User: The target is a nucleic acid-binding protein from Planctomycetota.

Target sequence: MIFVDTWAWIGMADDTDQYHAAVIKQHRKLLKKNRRYVTTDAVLGELIDYLYDATAEPQARAFIRGLLGKANAGTLQLVHISPEYFQRAWQMRQKYHDKPDISFVDFTSMVVMQDLGIVDVFTGDAHFKKVNLGFRLFP

Starting minibinder: NEFENMDDEEFDEFIERLREIAKKAGYGERKELKFLIWRLEIAFADGKDEEFAAIAREARALARRIEQ

Predicted starting complex, target first:
């Protein structure tokens, strides 16, 4: 399994993103290797807000409906941030208080990854390396 | 059919051709063709063969109108 960060979803969904071509190629490669995608409702929340601001509504709607359809079919694992996940992310926020550029959503993603034993993350964002928890970035 | 079982090289060539035609298009047709290209990229990566073929036929029809 590989965790998919907001950075990667934006790269796929927004064809004006500077990383779009690279992200689409990596997406094709990962699916050909039968990599199963995992993400969270917190990540989707960030993605929805971004897309409705940055892309035409039909494009935002088509991409989000596609992701929710995959989650319903079981081909995308969509993890909901439980109260327990929230509390553990809050503890991580405090532990890494010296890294203010890491978002709370990123900490919720890291908690989910640790709980599920996932080390691979589809992102070009260095935040996952800054915590030194053995995460492997797929840009 | 020509849009079924397309490999990566055939797909990349098809998309590049559509992007070149989009550069020649007026504003509205350029936006429409860019949206179809994006839909093709997603459908191809997801392995949605019937959906891909339908979008590809739509994109080709628009591209032919642009080149007339």

Advisor: Every structure and binding outcome discussed here is a computational prediction, not a measurement.

User: Are the binder substitutions F35->W, F44->W, G47->Y and E50->R together likely to hurt the interaction?

Advisor: No, they are predicted to help, and this design becomes the baseline. In the binder's loop, Y47 rests against target R28, L31 and K32, where glycine had no steady contact. On helix 2, W35 adds target P58 to its Q59 contact, and W44 stays against target R28 while gaining a backbone hydrogen bond to it. R50 makes no lasting contact. Broader aromatic packing plausibly helps, but no single substitution can be credited.

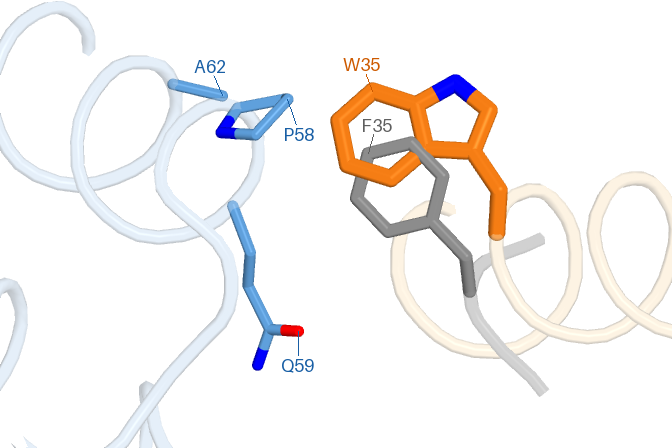
F35->W beside target P58, Q59 and A62, with the old side chain gray, the new one orange and target residues blue. Throughout, dashed lines are the polar contacts of just the one model drawn; only those that persist from model to model count as bonds in the text.

User: I only have budget for designs that improve binding. Does Y47->D qualify?

Advisor: It doesn't; predicted binding goes down. Aspartate trades the ring's packing for salt bridges to target R28 and K32, while binder D8 loses its own bridges to both. The charge pairing seems merely to move.

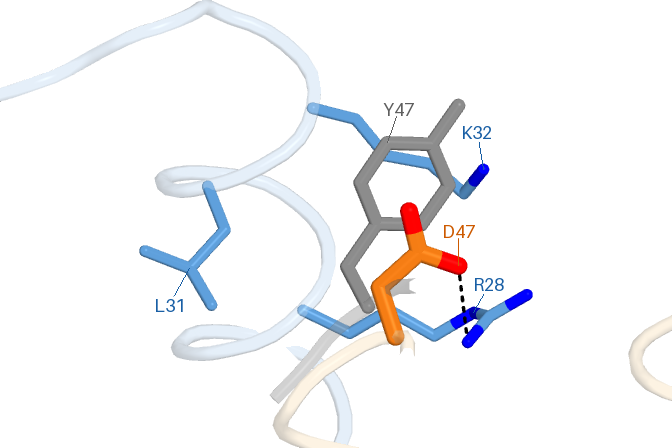
Y47->D beside target R28, L31 and K32.

User: I need a binder at least as good as the baseline. Does D8->W with D46->I clear that bar?

Advisor: No, it is predicted to fall far short, with no reliable placement on the target. D8, on helix 1, paired with target R28 and K32, and D46, on helix 2, with target H27 and K70. Hydrophobic replacements presumably cannot satisfy these polar partners.

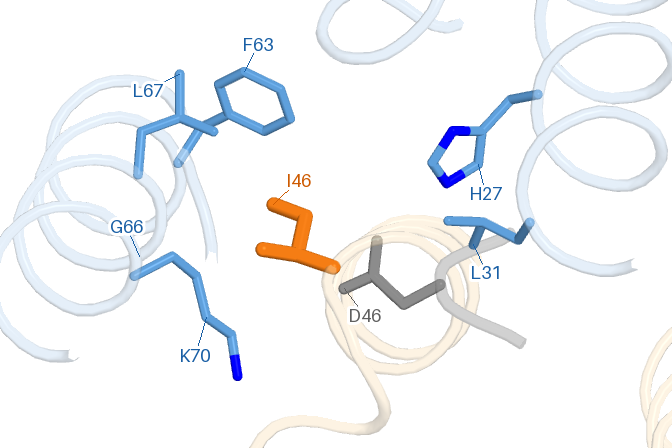
D46->I beside target H27, L31 and K70.

User: Report the expected outcome of I42->M, A45->K, D46->E and Y47->F relative to the baseline.

Advisor: Binding is expected to be greatly impaired, and the bound arrangement is uncertain. Binder A45 sits against target I24 and H27, where lysine may be too long, though the other substitutions could also contribute.

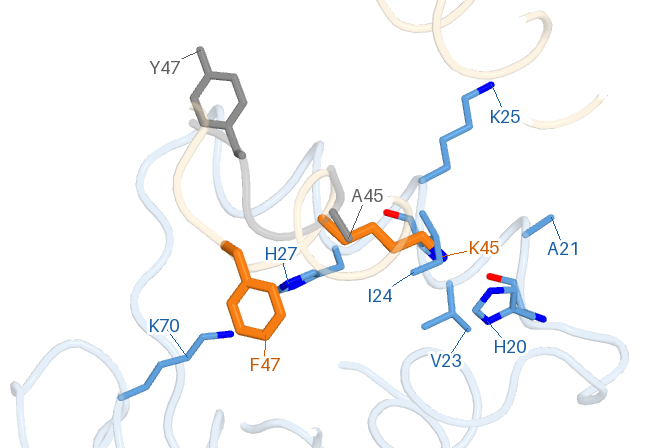
A45->K and Y47->F overlaid on the earlier pose, with target I24, H27 and K70.

User: Is E41->V likely to hurt the interaction?

Advisor: Yes, the predicted loss is large. On helix 2, glutamate hydrogen-bonded to target H20, whereas valine leans on target I24. The binder also loses its D8 and Y47 contacts with target K32. A branched, nonpolar side chain may suit this spot poorly.

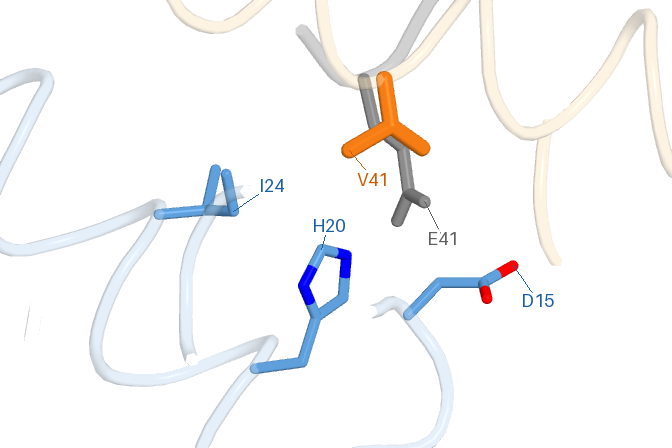
E41->V beside target D15, H20 and I24.

User: Does W38->H with I42->W qualify as an improvement?

Advisor: It doesn't; predicted binding drops sharply, and no dependable complex emerges. Binder W38 lay against target D15, Q59, A62 and F63, and I42 also touched F63. Shrinking one while enlarging the other probably spoils their shared fit.

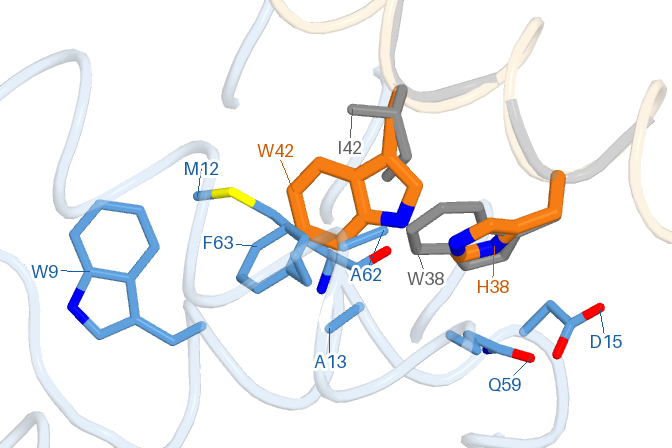
W38->H and I42->W overlaid on the earlier pose, with target A13, Q59 and F63.

User: Does E41->S at least match the baseline?

Advisor: Yes, it is predicted to surpass it, and becomes the new baseline. Serine keeps the hydrogen bond to target H20 without glutamate's bulk or charge, and binder Y47 gains one to the backbone of target R28. A small polar residue may let the helix settle better.

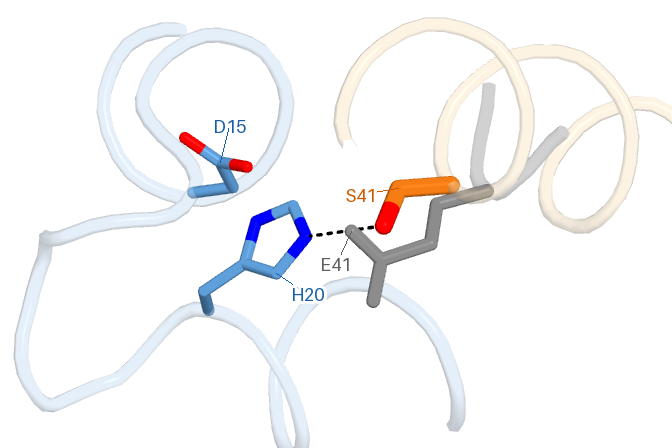
E41->S beside target D15 and H20.

User: What is the expected outcome of Y47->R?

Advisor: Binding is expected to weaken. Arginine still lies against target R28 and L31, but loses tyrosine's hydrogen bond and brings positive charge near target R28 and K32, which probably repel it.

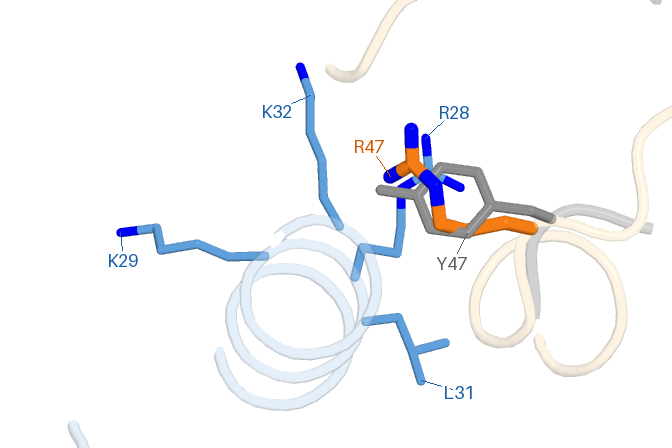
Y47->R beside target R28, L31 and K32.

User: Would A45->L hurt the interaction?

Advisor: Yes, severely, according to the prediction. Alanine nestled against target I24, while leucine meets target M12 and H27. Helix 1 gains contacts, but binder S41 and W44 lose their hydrogen bonds, suggesting that the extra bulk displaces helix 2.

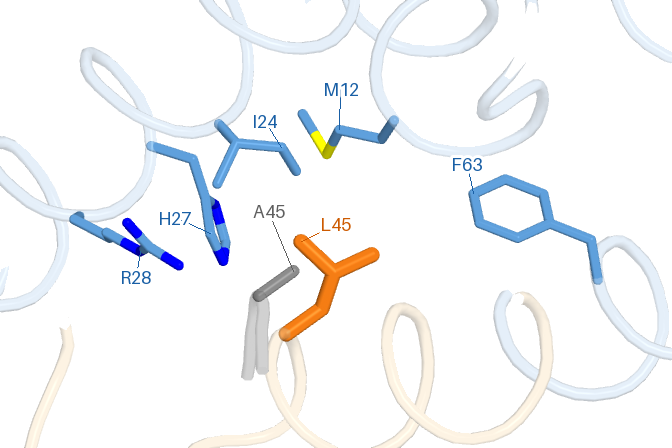
A45->L beside target M12, I24 and H27.

User: Does W38->R earn a place in a budget reserved for improvements?

Advisor: It doesn't; computed binding falls steeply, leaving no trustworthy pose. Tryptophan combined broad packing with a hydrogen bond to the backbone of target A13. Arginine can donate hydrogen bonds too, but presumably cannot replace the rigid ring.

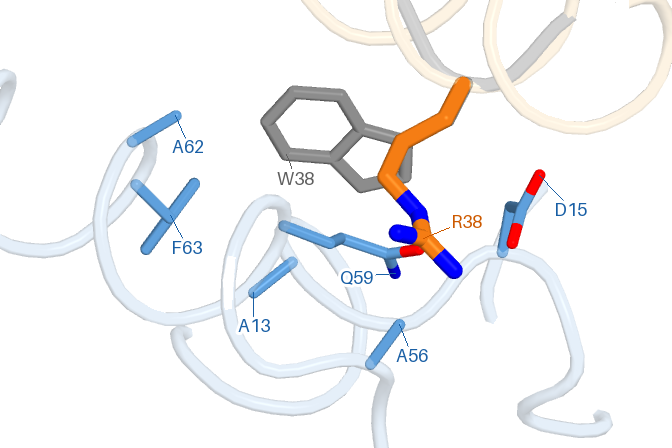
W38->R overlaid on the earlier pose, with target A13, Q59 and F63.

User: Does A45->R with Y47->D clear the baseline's bar?

Advisor: No, it is predicted to fall far below, and its new contacts are unclear. Binder position 47 again loses its ring, and arginine at 45 may crowd target I24 and H27.

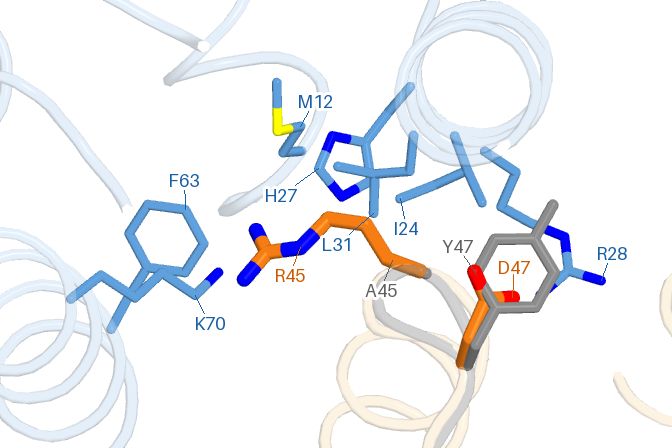
A45->R and Y47->D overlaid on the earlier pose, with target I24, H27 and R28.

User: Report the expected outcome of W38->F, S41->E, A45->L and Y47->G.

Advisor: Expect much weaker binding, with no settled pose. Phenylalanine cannot donate tryptophan's hydrogen bond to target A13, and glycine has no side chain to lay on target L31. Binder E41 and L45 have each already fared worse than the residues they replace.

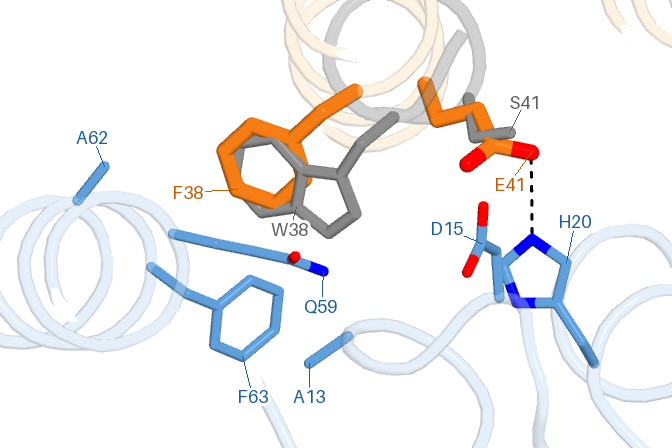
W38->F and S41->E beside target A13, H20 and F63.

User: Is S41->N with W44->D likely to do harm?

Advisor: Yes, considerable harm is predicted, and the binder cannot be placed reliably. Aspartate could in principle pair with target R28, but removes the ring that lay against it. Asparagine may also fit target H20 less well than serine.

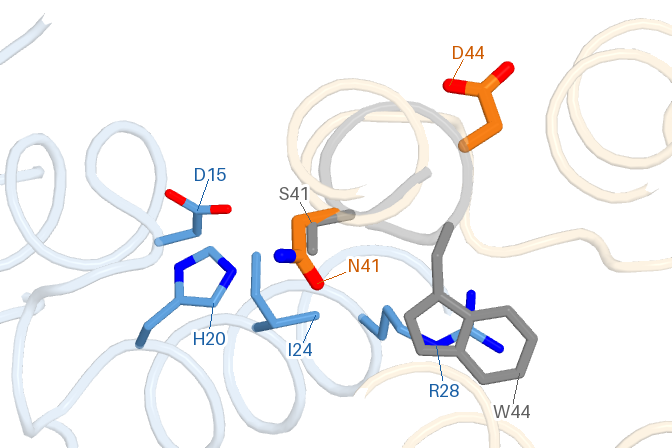
S41->N and W44->D overlaid on the earlier pose, with target H20 and R28.

User: Do D8->M, D12->E, A45->G and D46->H together qualify as a gain?

Advisor: They don't; modelled binding is far poorer, with no convincing complex. The binder gives up the acids that paired with target R28 and K70, and glycine may loosen helix 2. D12->E keeps the charge that paired with target K25, but its own effect is unknown.

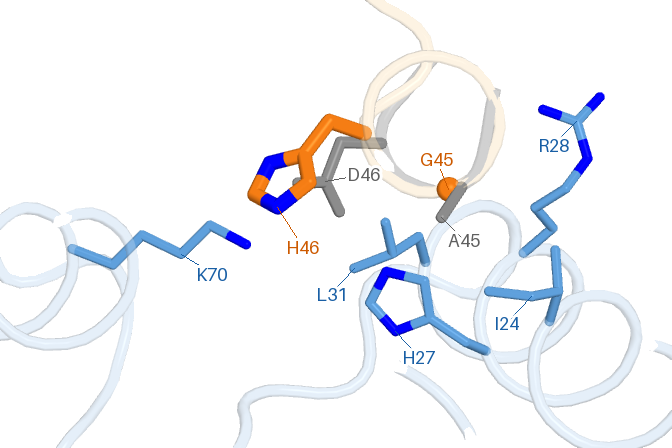
D46->H and A45->G overlaid on the earlier pose, with target I24, H27 and K70.

User: Is a design with D8->E, R19->Q, S41->N and D46->N at least as good as the baseline?

Advisor: No, it is predicted to be far worse. Position 8 switches its salt bridge from target R28 to K25, Q19 loses arginine's hydrogen bond to the backbone of target D15, and N41 only grazes target D15 and H20. N46 hydrogen-bonds to target H27 and K70 but lacks the salt bridge. These polar losses may add up.

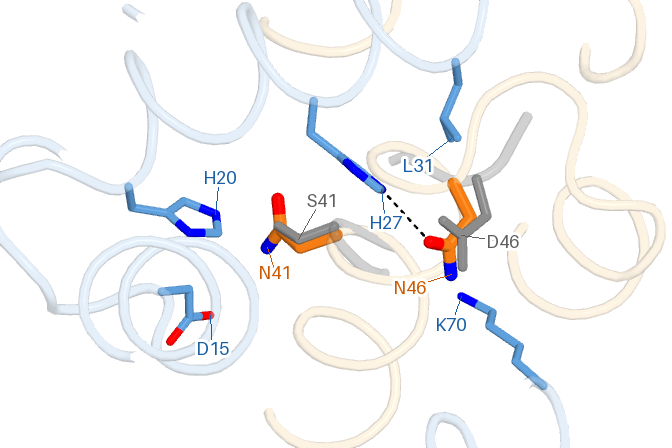
D46->N and S41->N beside target H20, H27 and K70.

User: Give the expected outcome of I42->Q.

Advisor: Binding is expected to improve, so Q42 joins the baseline. Glutamine preserves isoleucine's contact with target F63 and adds a hydrogen bond to the backbone of target M12. Its carbon stem and amide tip appear to suit this partly polar site.

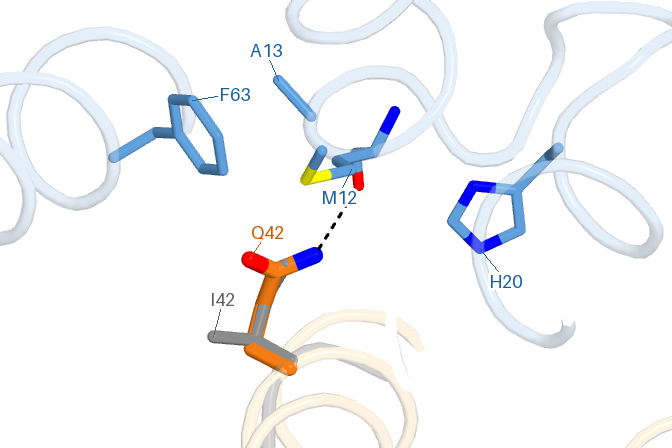
I42->Q beside target M12 and F63.

User: Are D8->S, I37->Y, Q42->L and W44->E likely to hurt?

Advisor: Yes, predicted binding suffers greatly, and the pose is unresolved. Leucine cannot make glutamine's hydrogen bond, and target R28 loses both binder D8 and the W44 ring. I37 only brushed target D15, and what tyrosine does there is unclear.

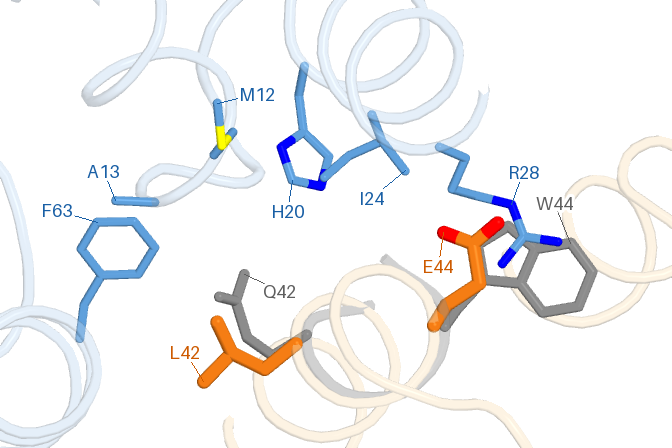
Q42->L and W44->E overlaid on the earlier pose, with target M12, R28 and F63.

User: Does D7->S with F11->Y qualify for my budget?

Advisor: It qualifies; predicted binding goes up, and both enter the baseline. Neither loop position 7 nor helix 1 position 11 steadily touches the target before or after, and binder S41 loses its hydrogen bond to target H20. The contacts don't explain this gain.

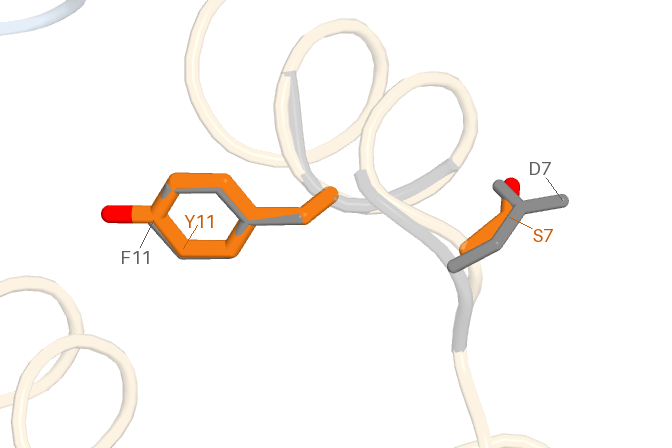
D7->S and F11->Y, with no target residue close enough to draw.

User: Does W44->Q with Y47->Q hold up against the baseline?

Advisor: No, it is predicted to fall far short, without a credible bound pose. Both binder rings lay against target R28, and Y47 also covered target L31. Flexible glutamines probably cannot supply those flat surfaces.

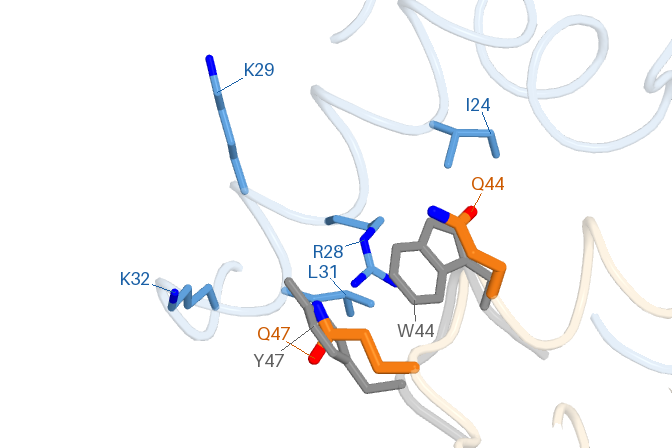
Y47->Q and W44->Q beside target R28, L31 and K32.

User: Which design is best overall, and what does this target want from a binder?

Advisor: The best carries D7->S, F11->Y, F35->W, E41->S, I42->Q, F44->W, G47->Y and E50->R. It is predicted to bind far better than the start, with a confidently modelled interface.

Final sequence: NEFENMSDEEYDEFIERLREIAKKAGYGERKELKWLIWRLSQAWADYKDREFAAIAREARALARRIEQ

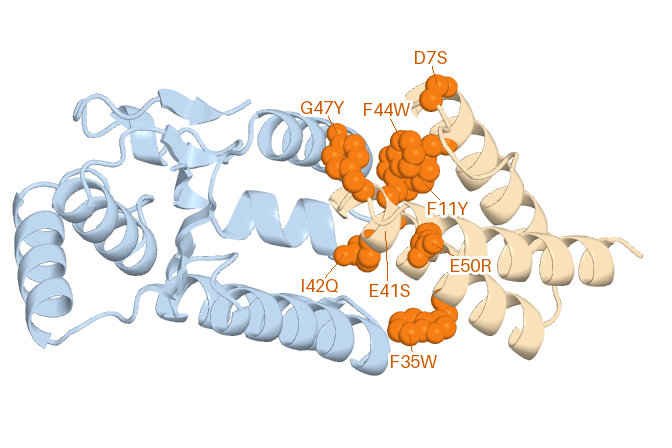
The final complex, with the target pale blue, the binder pale orange and side chains that differ from the start as orange spheres.

The predictions favor an interface carried by binder helix 2 and the following loop. Aromatic rings provide much of the packing: W38 against target D15, Q59, A62 and F63, and Y47 against target R28 and L31. W35 and W44 cover target P58, Q59 and R28, though neither is tested alone. Between the rings, the predictions prefer a small polar serine at 41, a compact alanine at 45, and a glutamine at 42 that reaches the backbone of target M12.

Around this core, the favored design pairs binder D8, D12 and D46 with target R28, K25 and K70, respectively, and R19 with the backbone of target D15, although these positions change only in combinations. The predictions argue against bulk at 45, valine at 41, either charge at 47, and replacing W38.